The target is a glutaredoxin domain-containing protein from a sponge (Porifera).

Target sequence: MAAKELVDKILKENKVAVFSKSYCPYCKMAKASLNETGVKYYLMEMEDRPDCDAIQNYLAQLTGGRTVPRVFIGGVCIGGGSETQEMQRSGELVAKLKEVGAL

Starting nanobody, numbered sequentially along the chain: QVQLQESGGGLVQAGDSLRLSCTTSGSSISDYTVGWFRQAPGEEREFGASISFVGLINYADSVKGRFTISRDNAKNTVYLQMNSLKAEDTAVYYCAAVHNFRLRPSRWYSYWGQGTQVTVSS

Folding the sequences together gives this model.
């Protein structure tokens, strides 16, 4: 499955999705922030995937950034770990998760 | 940059239906998530429905089962079919769009239409 088709399918089927590499501190930060809310989310740890580069290239095209993590809520990328943590600290993360029906 | 224009509002009786349209110009709607919001006089703007660029749909509990959102990318249009309208649905309805990458956490939707009035008499 091509990277575009795979990513678009994930985003259509999951209200929250995180594209991540398990060793990345910002990826850990994003996951910790989401875990504090209790939300279920789709998680892809990409570092050992044969298609990792293709996925990151499509994510860069889609979001303007190739870095990990890429965090999506309701099909919209909110950015990475710092943005996710900032939303959690402000209460906006829980509010948006409820708005998209993920909580 | 995308520009949004709502249409289809009006005065109807409780129990009636209306279909609102949100038409875009300046850019294709295909890379945008579109939402419908509403604001009654003296109230805060409230979320009604949204459809992501890949077709993920969400509804507020207050409209679930009565409203249907859909998109036609070829016509650069998102629709809100509103059935079984109630007096409580009286509001100005706005469409709003966000590119699939959001620039600021506290401002989800970056582009807004001017609104269309829906008035439901009992």
């Amino acid at each position: 499955m091509a990277a575009k088709e795979l990513v678009d399918k994930i985003l259509k089927e999951n209200k929250v999705a995180v594209f991540s590499k398990s060793y990345c501190p910002y990826c850990k930060m994003a996951k910790a922030s989401l875990n504090e809310t209790g939300v279920k989310y789709y998680l892809m740890e990409m570092e050992d995937r044969p298609d990792c580069d293709a996925i990151q290239n499509y994510l860069a095209q889609l979001t303007g950034g190739r870095t990990v993590p890429r965090v999506f809520i309701g099909g919209v990328c909110i950015g990475g770990g710092s943005e996710t943590q900032e939303m959690q600290r402000s209460g906006e993360l829980v509010a948006k998760l409820k708005e998209v029906g993920a909580l | 940059q995308v520009q949004l224009q709502e249409s289809g509002g009006g005065l109807v009786q409780a129990g009636d239906s209306l279909r609102l349209s949100c038409t875009t110009s300046g850019s294709s709607i295909s890379d945008y998530t579109v939402g419908w919001f509403r604001q009654a006089p003296g109230e805060e703007r409230e979320f009604g429905a949204s459809i992501s660029f890949v077709g993920l749909i969400n509804y507020a509990d207050s409209v679930k089962g009565r409203f249907t959102i859909s998109r036609d990318n070829a016509k650069n249009t998102v629709y809100l079919q509103m059935n079984s309208l109630k007096a409580e649905d009286t509001a100005v309805y706005y469409c709003a769009a966000v590119h699939n990458f959001r620039l600021r956490p506290s401002r989800w939707y970056s582009y807004w239409g001017q609104g269309t009035q829906v008035t439901v008499s009992s």

All structures and binding effects described here are computed predictions, not laboratory measurements.

The first step, Phe53Leu in the binder's CDR2, is predicted to diminish binding sharply. Phe53 lies against the target's Leu11, Leu62 and Gly75, whereas leucine only grazes Leu62. This hydrophobic patch seems to need the reach and broad face of the ring. The starting design remains the template, the best design so far, on which each new swap is made.

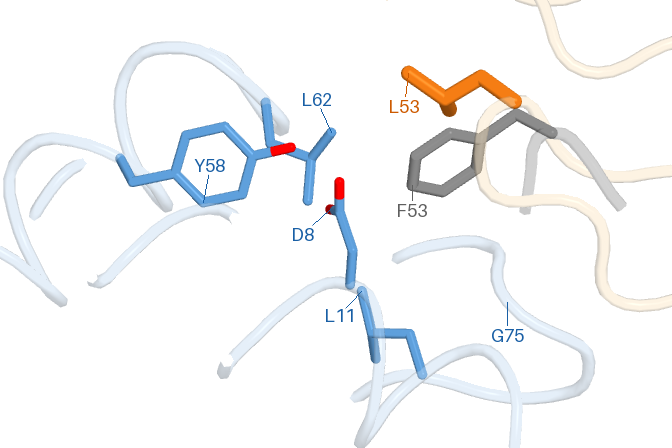
Phe53Leu near target Leu11, Leu62 and Gly75, with the old side chain gray, the new one orange and target residues blue. The close-ups each come from a single predicted structure, whose polar contacts are dashed; only those that persist from model to model count as bonds in the text.

With Thr33Val/Asn100Trp/Ser106Asn, the modelled interface deteriorates badly. In CDR1, valine rests on target Val76 as threonine did. In CDR3, Trp100 keeps asparagine's contact with target Leu62 and backbone hydrogen bond to Cys77, and adds Thr63, while Asn106 brushes Glu92. The binder's Arg102 also gains contact with Val76. These contacts do not explain the loss, and no single swap can be blamed.

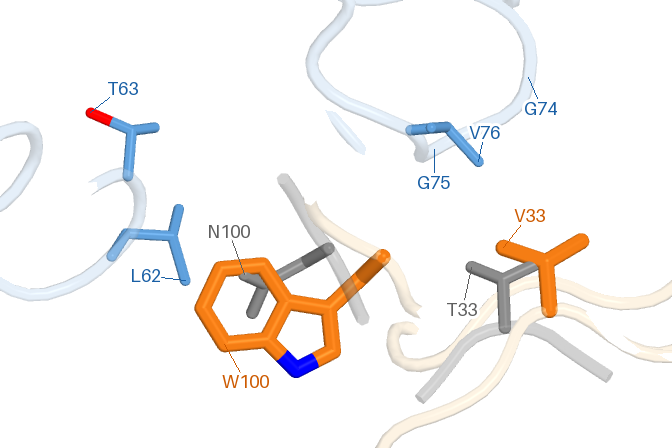
Asn100Trp and Thr33Val with target Leu62, Thr63 and Val76.

Ser106Gly, in CDR3, is expected to help. Serine has no stable contact, glycine only just reaches target Glu92, and the binder's Asn100 loses touch with Leu62. With so little gained directly, the benefit may come from glycine's freedom to adopt backbone angles that other residues disfavor. This becomes the template.

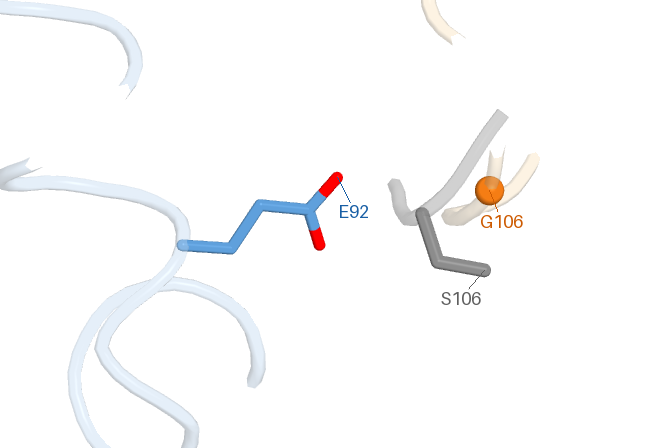
Ser106Gly beside target Glu92.

For Leu56Gly in CDR2, the predicted effect is strongly negative. Leucine sits against target Lys12, Lys15 and Gly74, and glycine retains only a trace of the Lys12 contact. Lysines have long hydrocarbon stems, and covering them with a nonpolar side chain is probably what Leu56 contributes.

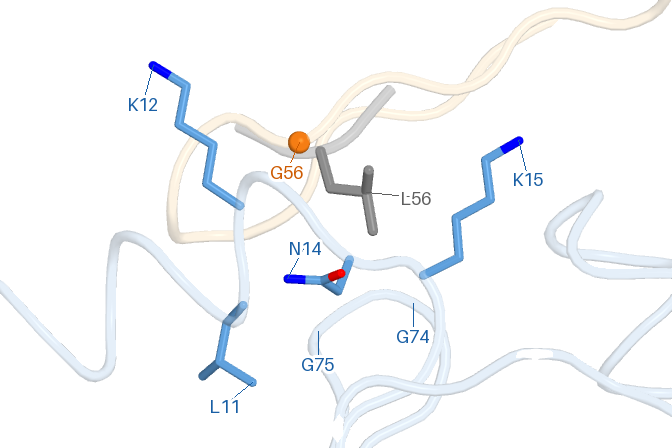
Leu56Gly with target Lys12, Lys15 and Gly74.

The modelled interaction gets much weaker with Arg102Asp in CDR3. The backbone hydrogen bond to target Cys77 survives, which points to the side chain. Arg102 forms a salt bridge with target Glu92 in the starting design, so aspartate likely puts a negative charge where it is repelled.

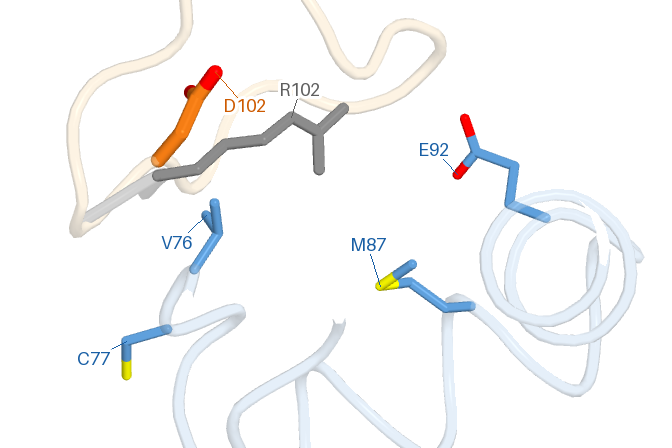
Arg102Asp with target Val76, Cys77 and Glu92.

Gly106Ile is expected to hurt. The faint contact with target Glu92 disappears, and a new salt bridge from the binder's Arg104 to target Glu86 does not compensate. A β-branched residue may restrict a loop that benefits from glycine's flexibility.

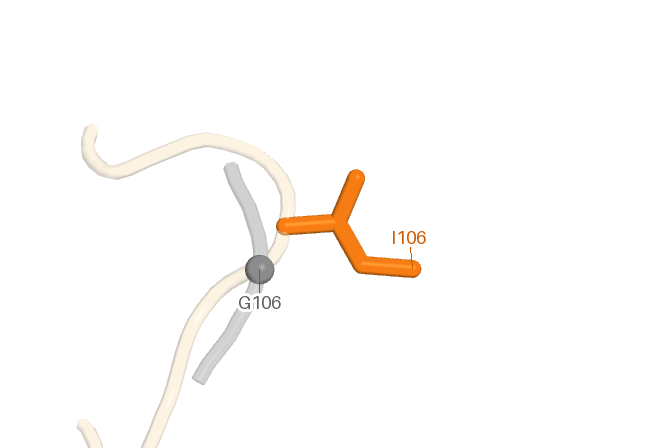
Gly106Ile, with no target residue close enough to be drawn.

Asn100Val is predicted to boost binding. Valine preserves the CDR3 backbone hydrogen bond to target Cys77 and restores contact with Leu62, although the binder's Phe53 slips off Gly75. A compact nonpolar side chain plausibly suits the leucine better than an amide, and valine favors the extended backbone needed to pair with a target strand. The swap joins the template.

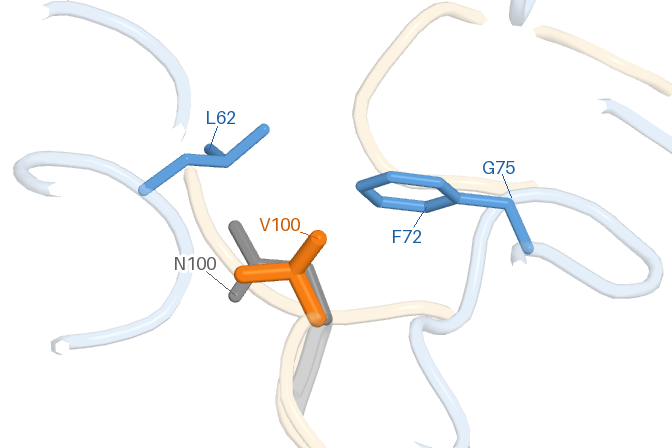
Asn100Val with target Leu62, Phe72 and Gly75.

Pro105Arg in CDR3 leaves predicted binding about the same. Proline has no lasting contact, while arginine leans on target Glu86 and forms a salt bridge with it. Exposed ion pairs often gain little over contact with water, which may be the case here. The template keeps proline.

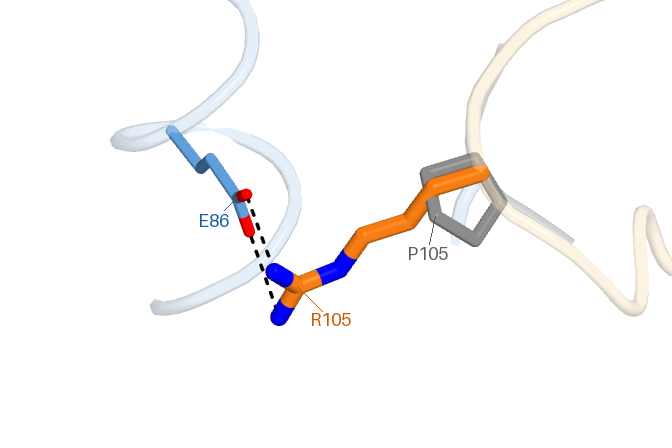
Pro105Arg beside target Glu86.

The modelled interface improves with Leu103Pro/Pro105Arg/Ser110Asp, all in CDR3. None of the old residues holds a steady contact. Now Pro103 skims target Cys77, Ile78, Gly79 and Glu83, and Arg105 lies against Glu92 in a salt bridge, which the binder's Arg102 gives up. Asp110 still has no steady partner. The backbone of binder Gly106 gains hydrogen bonds to target Glu92 and Lys96, suggesting that the loop has settled differently. Pro105Arg alone is neutral, and the other two swaps are not tested separately, so the credit stays with the set. All three enter the template.

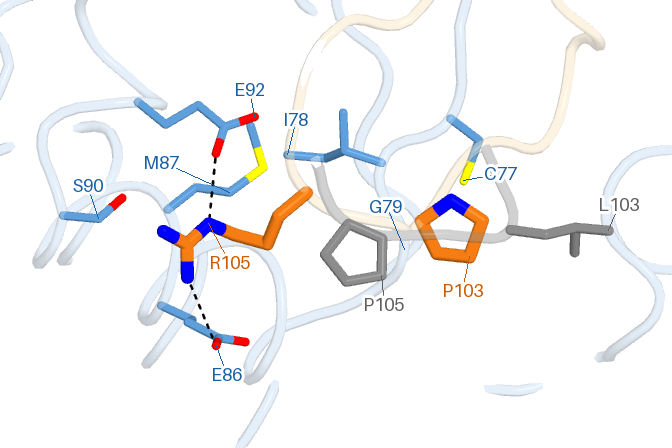
Pro105Arg and Leu103Pro with target Cys77, Ile78, Gly79 and Glu92.

Trp108Phe, also in CDR3, has little predicted effect. Tryptophan covers target Ile73, Val76, Ile78 and Lys96, and phenylalanine keeps only Val76 and Lys96. The smaller ring apparently covers enough of this largely nonpolar surface, but it offers no advantage and Trp108 stays.

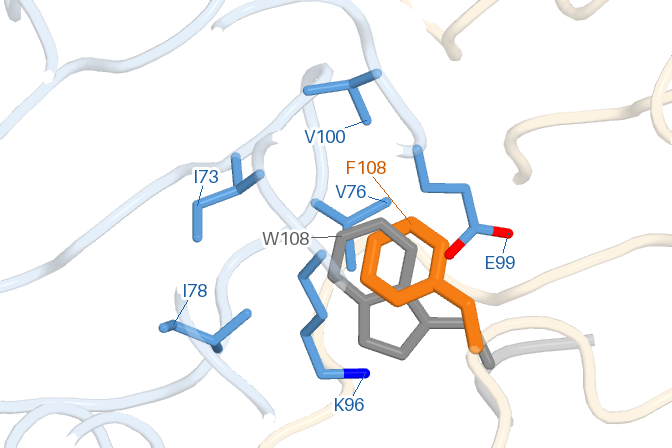
Trp108Phe with target Ile73, Val76, Ile78 and Lys96.

Returning to serine with Gly106Ser makes the modelled interaction weaker. The backbone hydrogen bonds to target Glu92 and Lys96 vanish, as does the binder's Arg105 salt bridge to Glu92. Even a small side chain seems to disturb this stretch of loop, in line with the earlier comparisons of glycine with serine and isoleucine.

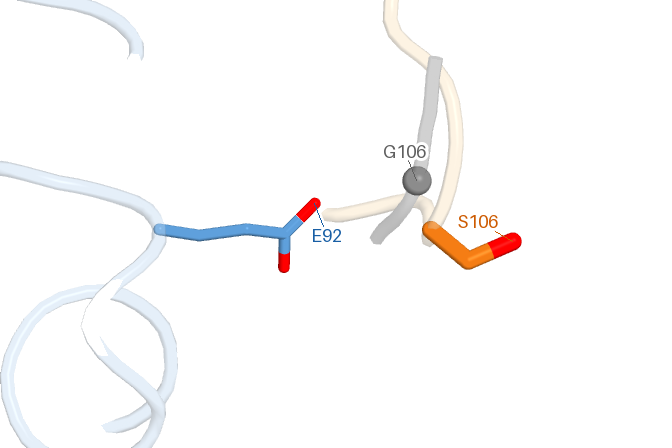
Gly106Ser beside target Glu92.

Modelled binding is essentially unchanged by Arg102Lys. Both residues make the backbone hydrogen bond to target Cys77, though the binder's Trp108 loses contact with Ile73. Set beside the aspartate result, this suggests that charge matters more here than the exact shape of the basic group. The template retains arginine.

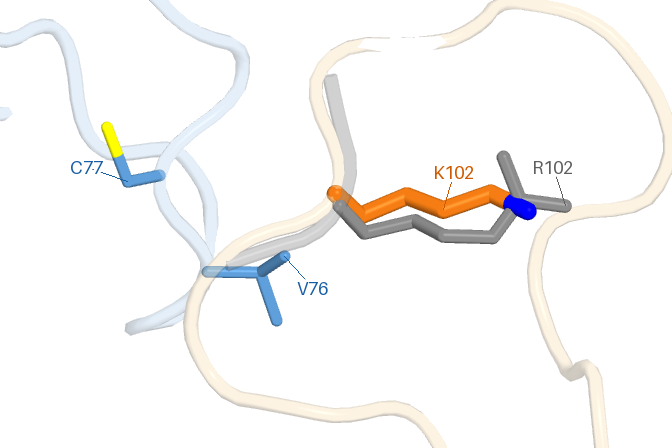
Arg102Lys with target Val76 and Cys77.

The predicted effect of Ser52Thr/Val54Lys/Val100Ile is severely negative. In the template, CDR2's Ser52 lightly touches target Gly74 and Gly75, Val54 nestles among Asp8, Leu11 and Lys12, and the binder's Val100 meets Leu62 and Cys77. The variant cannot be placed reliably on the target, so its contacts are unknown. A lysine beside target Lys12 could be unfavorable, as could extra bulk at the other two sites, but the causes cannot be separated.

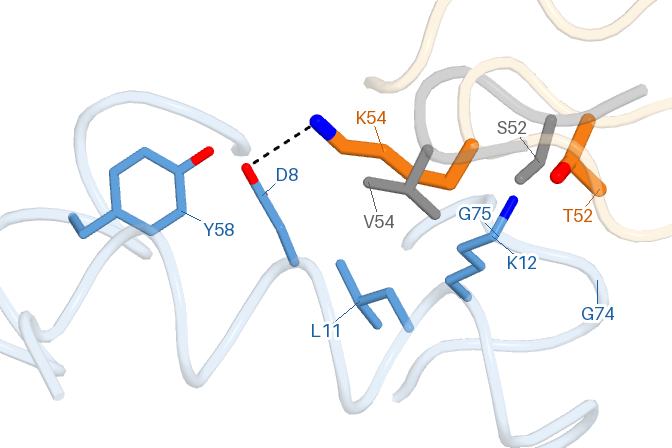
Val54Lys and Ser52Thr with target Asp8, Leu11, Lys12, Gly74 and Gly75.

Arg105Lys is expected neither to help nor to hurt. Lysine still touches target Glu92 but moves the salt bridge to Glu86. With two glutamates within reach, either basic residue can apparently find a partner. Arg105 is kept.

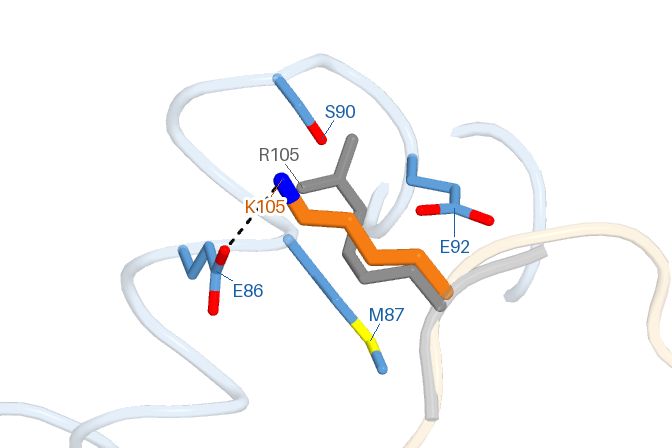
Arg105Lys with target Glu86 and Glu92.

Leu56Arg is predicted to diminish binding. Arginine retains leucine's contacts with target Lys12 and Lys15 and adds a hydrogen bond to the Lys12 backbone, but it loses Gly74 and brings a positive charge close to Lys15. Elsewhere, the binder's Asn58 loses its hydrogen bond to the backbone of target Glu99, while Arg105 picks up Met87. Repulsion and the lost contacts probably outweigh the gains, so the template is unchanged.

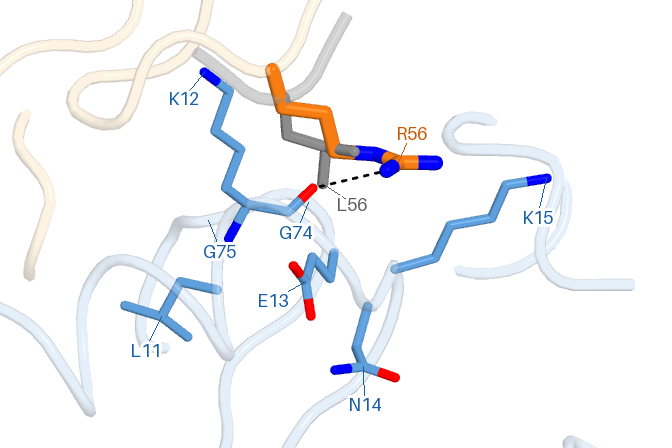
Leu56Arg with target Lys12, Lys15 and Gly74.

With Phe53Val, the modelled interface deteriorates. Valine gives up the ring's contacts with target Leu11 and Leu62 and makes only glancing contact with Gly75. Like leucine, it appears too small to span the patch.

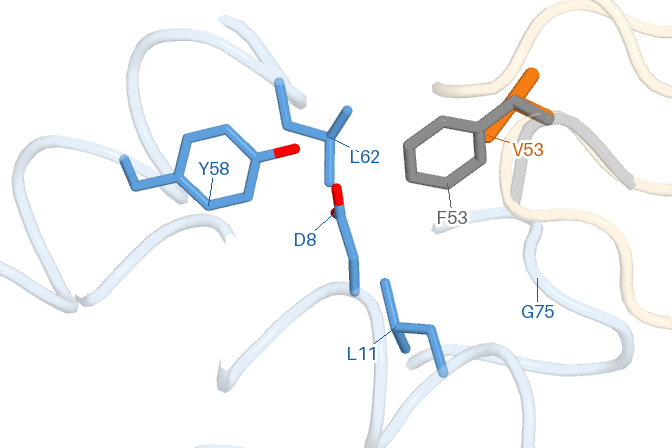
Phe53Val with target Leu11, Leu62 and Gly75.

The best design overall carries Asn100Val/Leu103Pro/Pro105Arg/Ser106Gly/Ser110Asp. Its interface is modelled with confidence, and it is predicted to bind far better than the starting nanobody.

Final sequence: QVQLQESGGGLVQAGDSLRLSCTTSGSSISDYTVGWFRQAPGEEREFGASISFVGLINYADSVKGRFTISRDNAKNTVYLQMNSLKAEDTAVYYCAAVHVFRPRRGRWYDYWGQGTQVTVSS

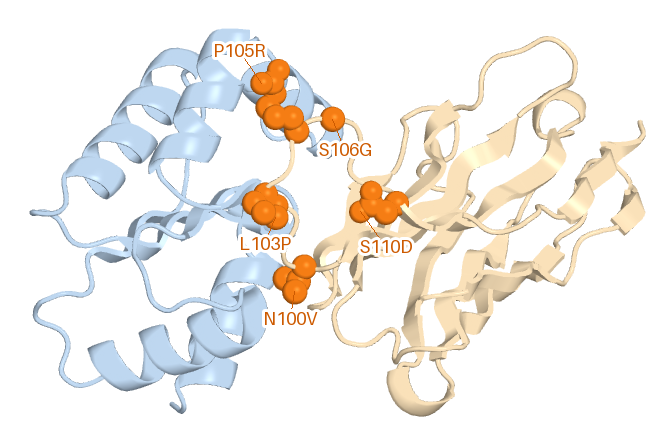
The whole final complex, with the target pale blue, the binder pale orange and side chains that differ from the start as orange spheres.

Against this target, the predictions favor nonpolar contacts from CDR2 combined with a CDR3 whose backbone pairs with target Cys77 through binder positions 100 and 102. In CDR2, they favor an aromatic ring at 53 over target Leu11 and Leu62, and leucine at 56 against the stems of Lys12 and Lys15. The binder's Val54, Asn58 and Phe101 also sit in the interface, though none is tested alone.

In CDR3, the preferred pattern is valine at 100 beside target Leu62, a basic residue at 102, glycine at 106 with its backbone bonded to target Glu92 and Lys96, and tryptophan or phenylalanine at 108 over target Val76. Arginine or lysine serves at 105, near the target's Glu86 and Glu92, with the predicted gain appearing only alongside binder Pro103 and Asp110.

The predictions argue against smaller aliphatic residues at binder position 53, glycine or a positive charge at 56, an acid at 102, and replacing the glycine at 106. An added salt bridge or hydrogen bond is not enough by itself to strengthen predicted binding.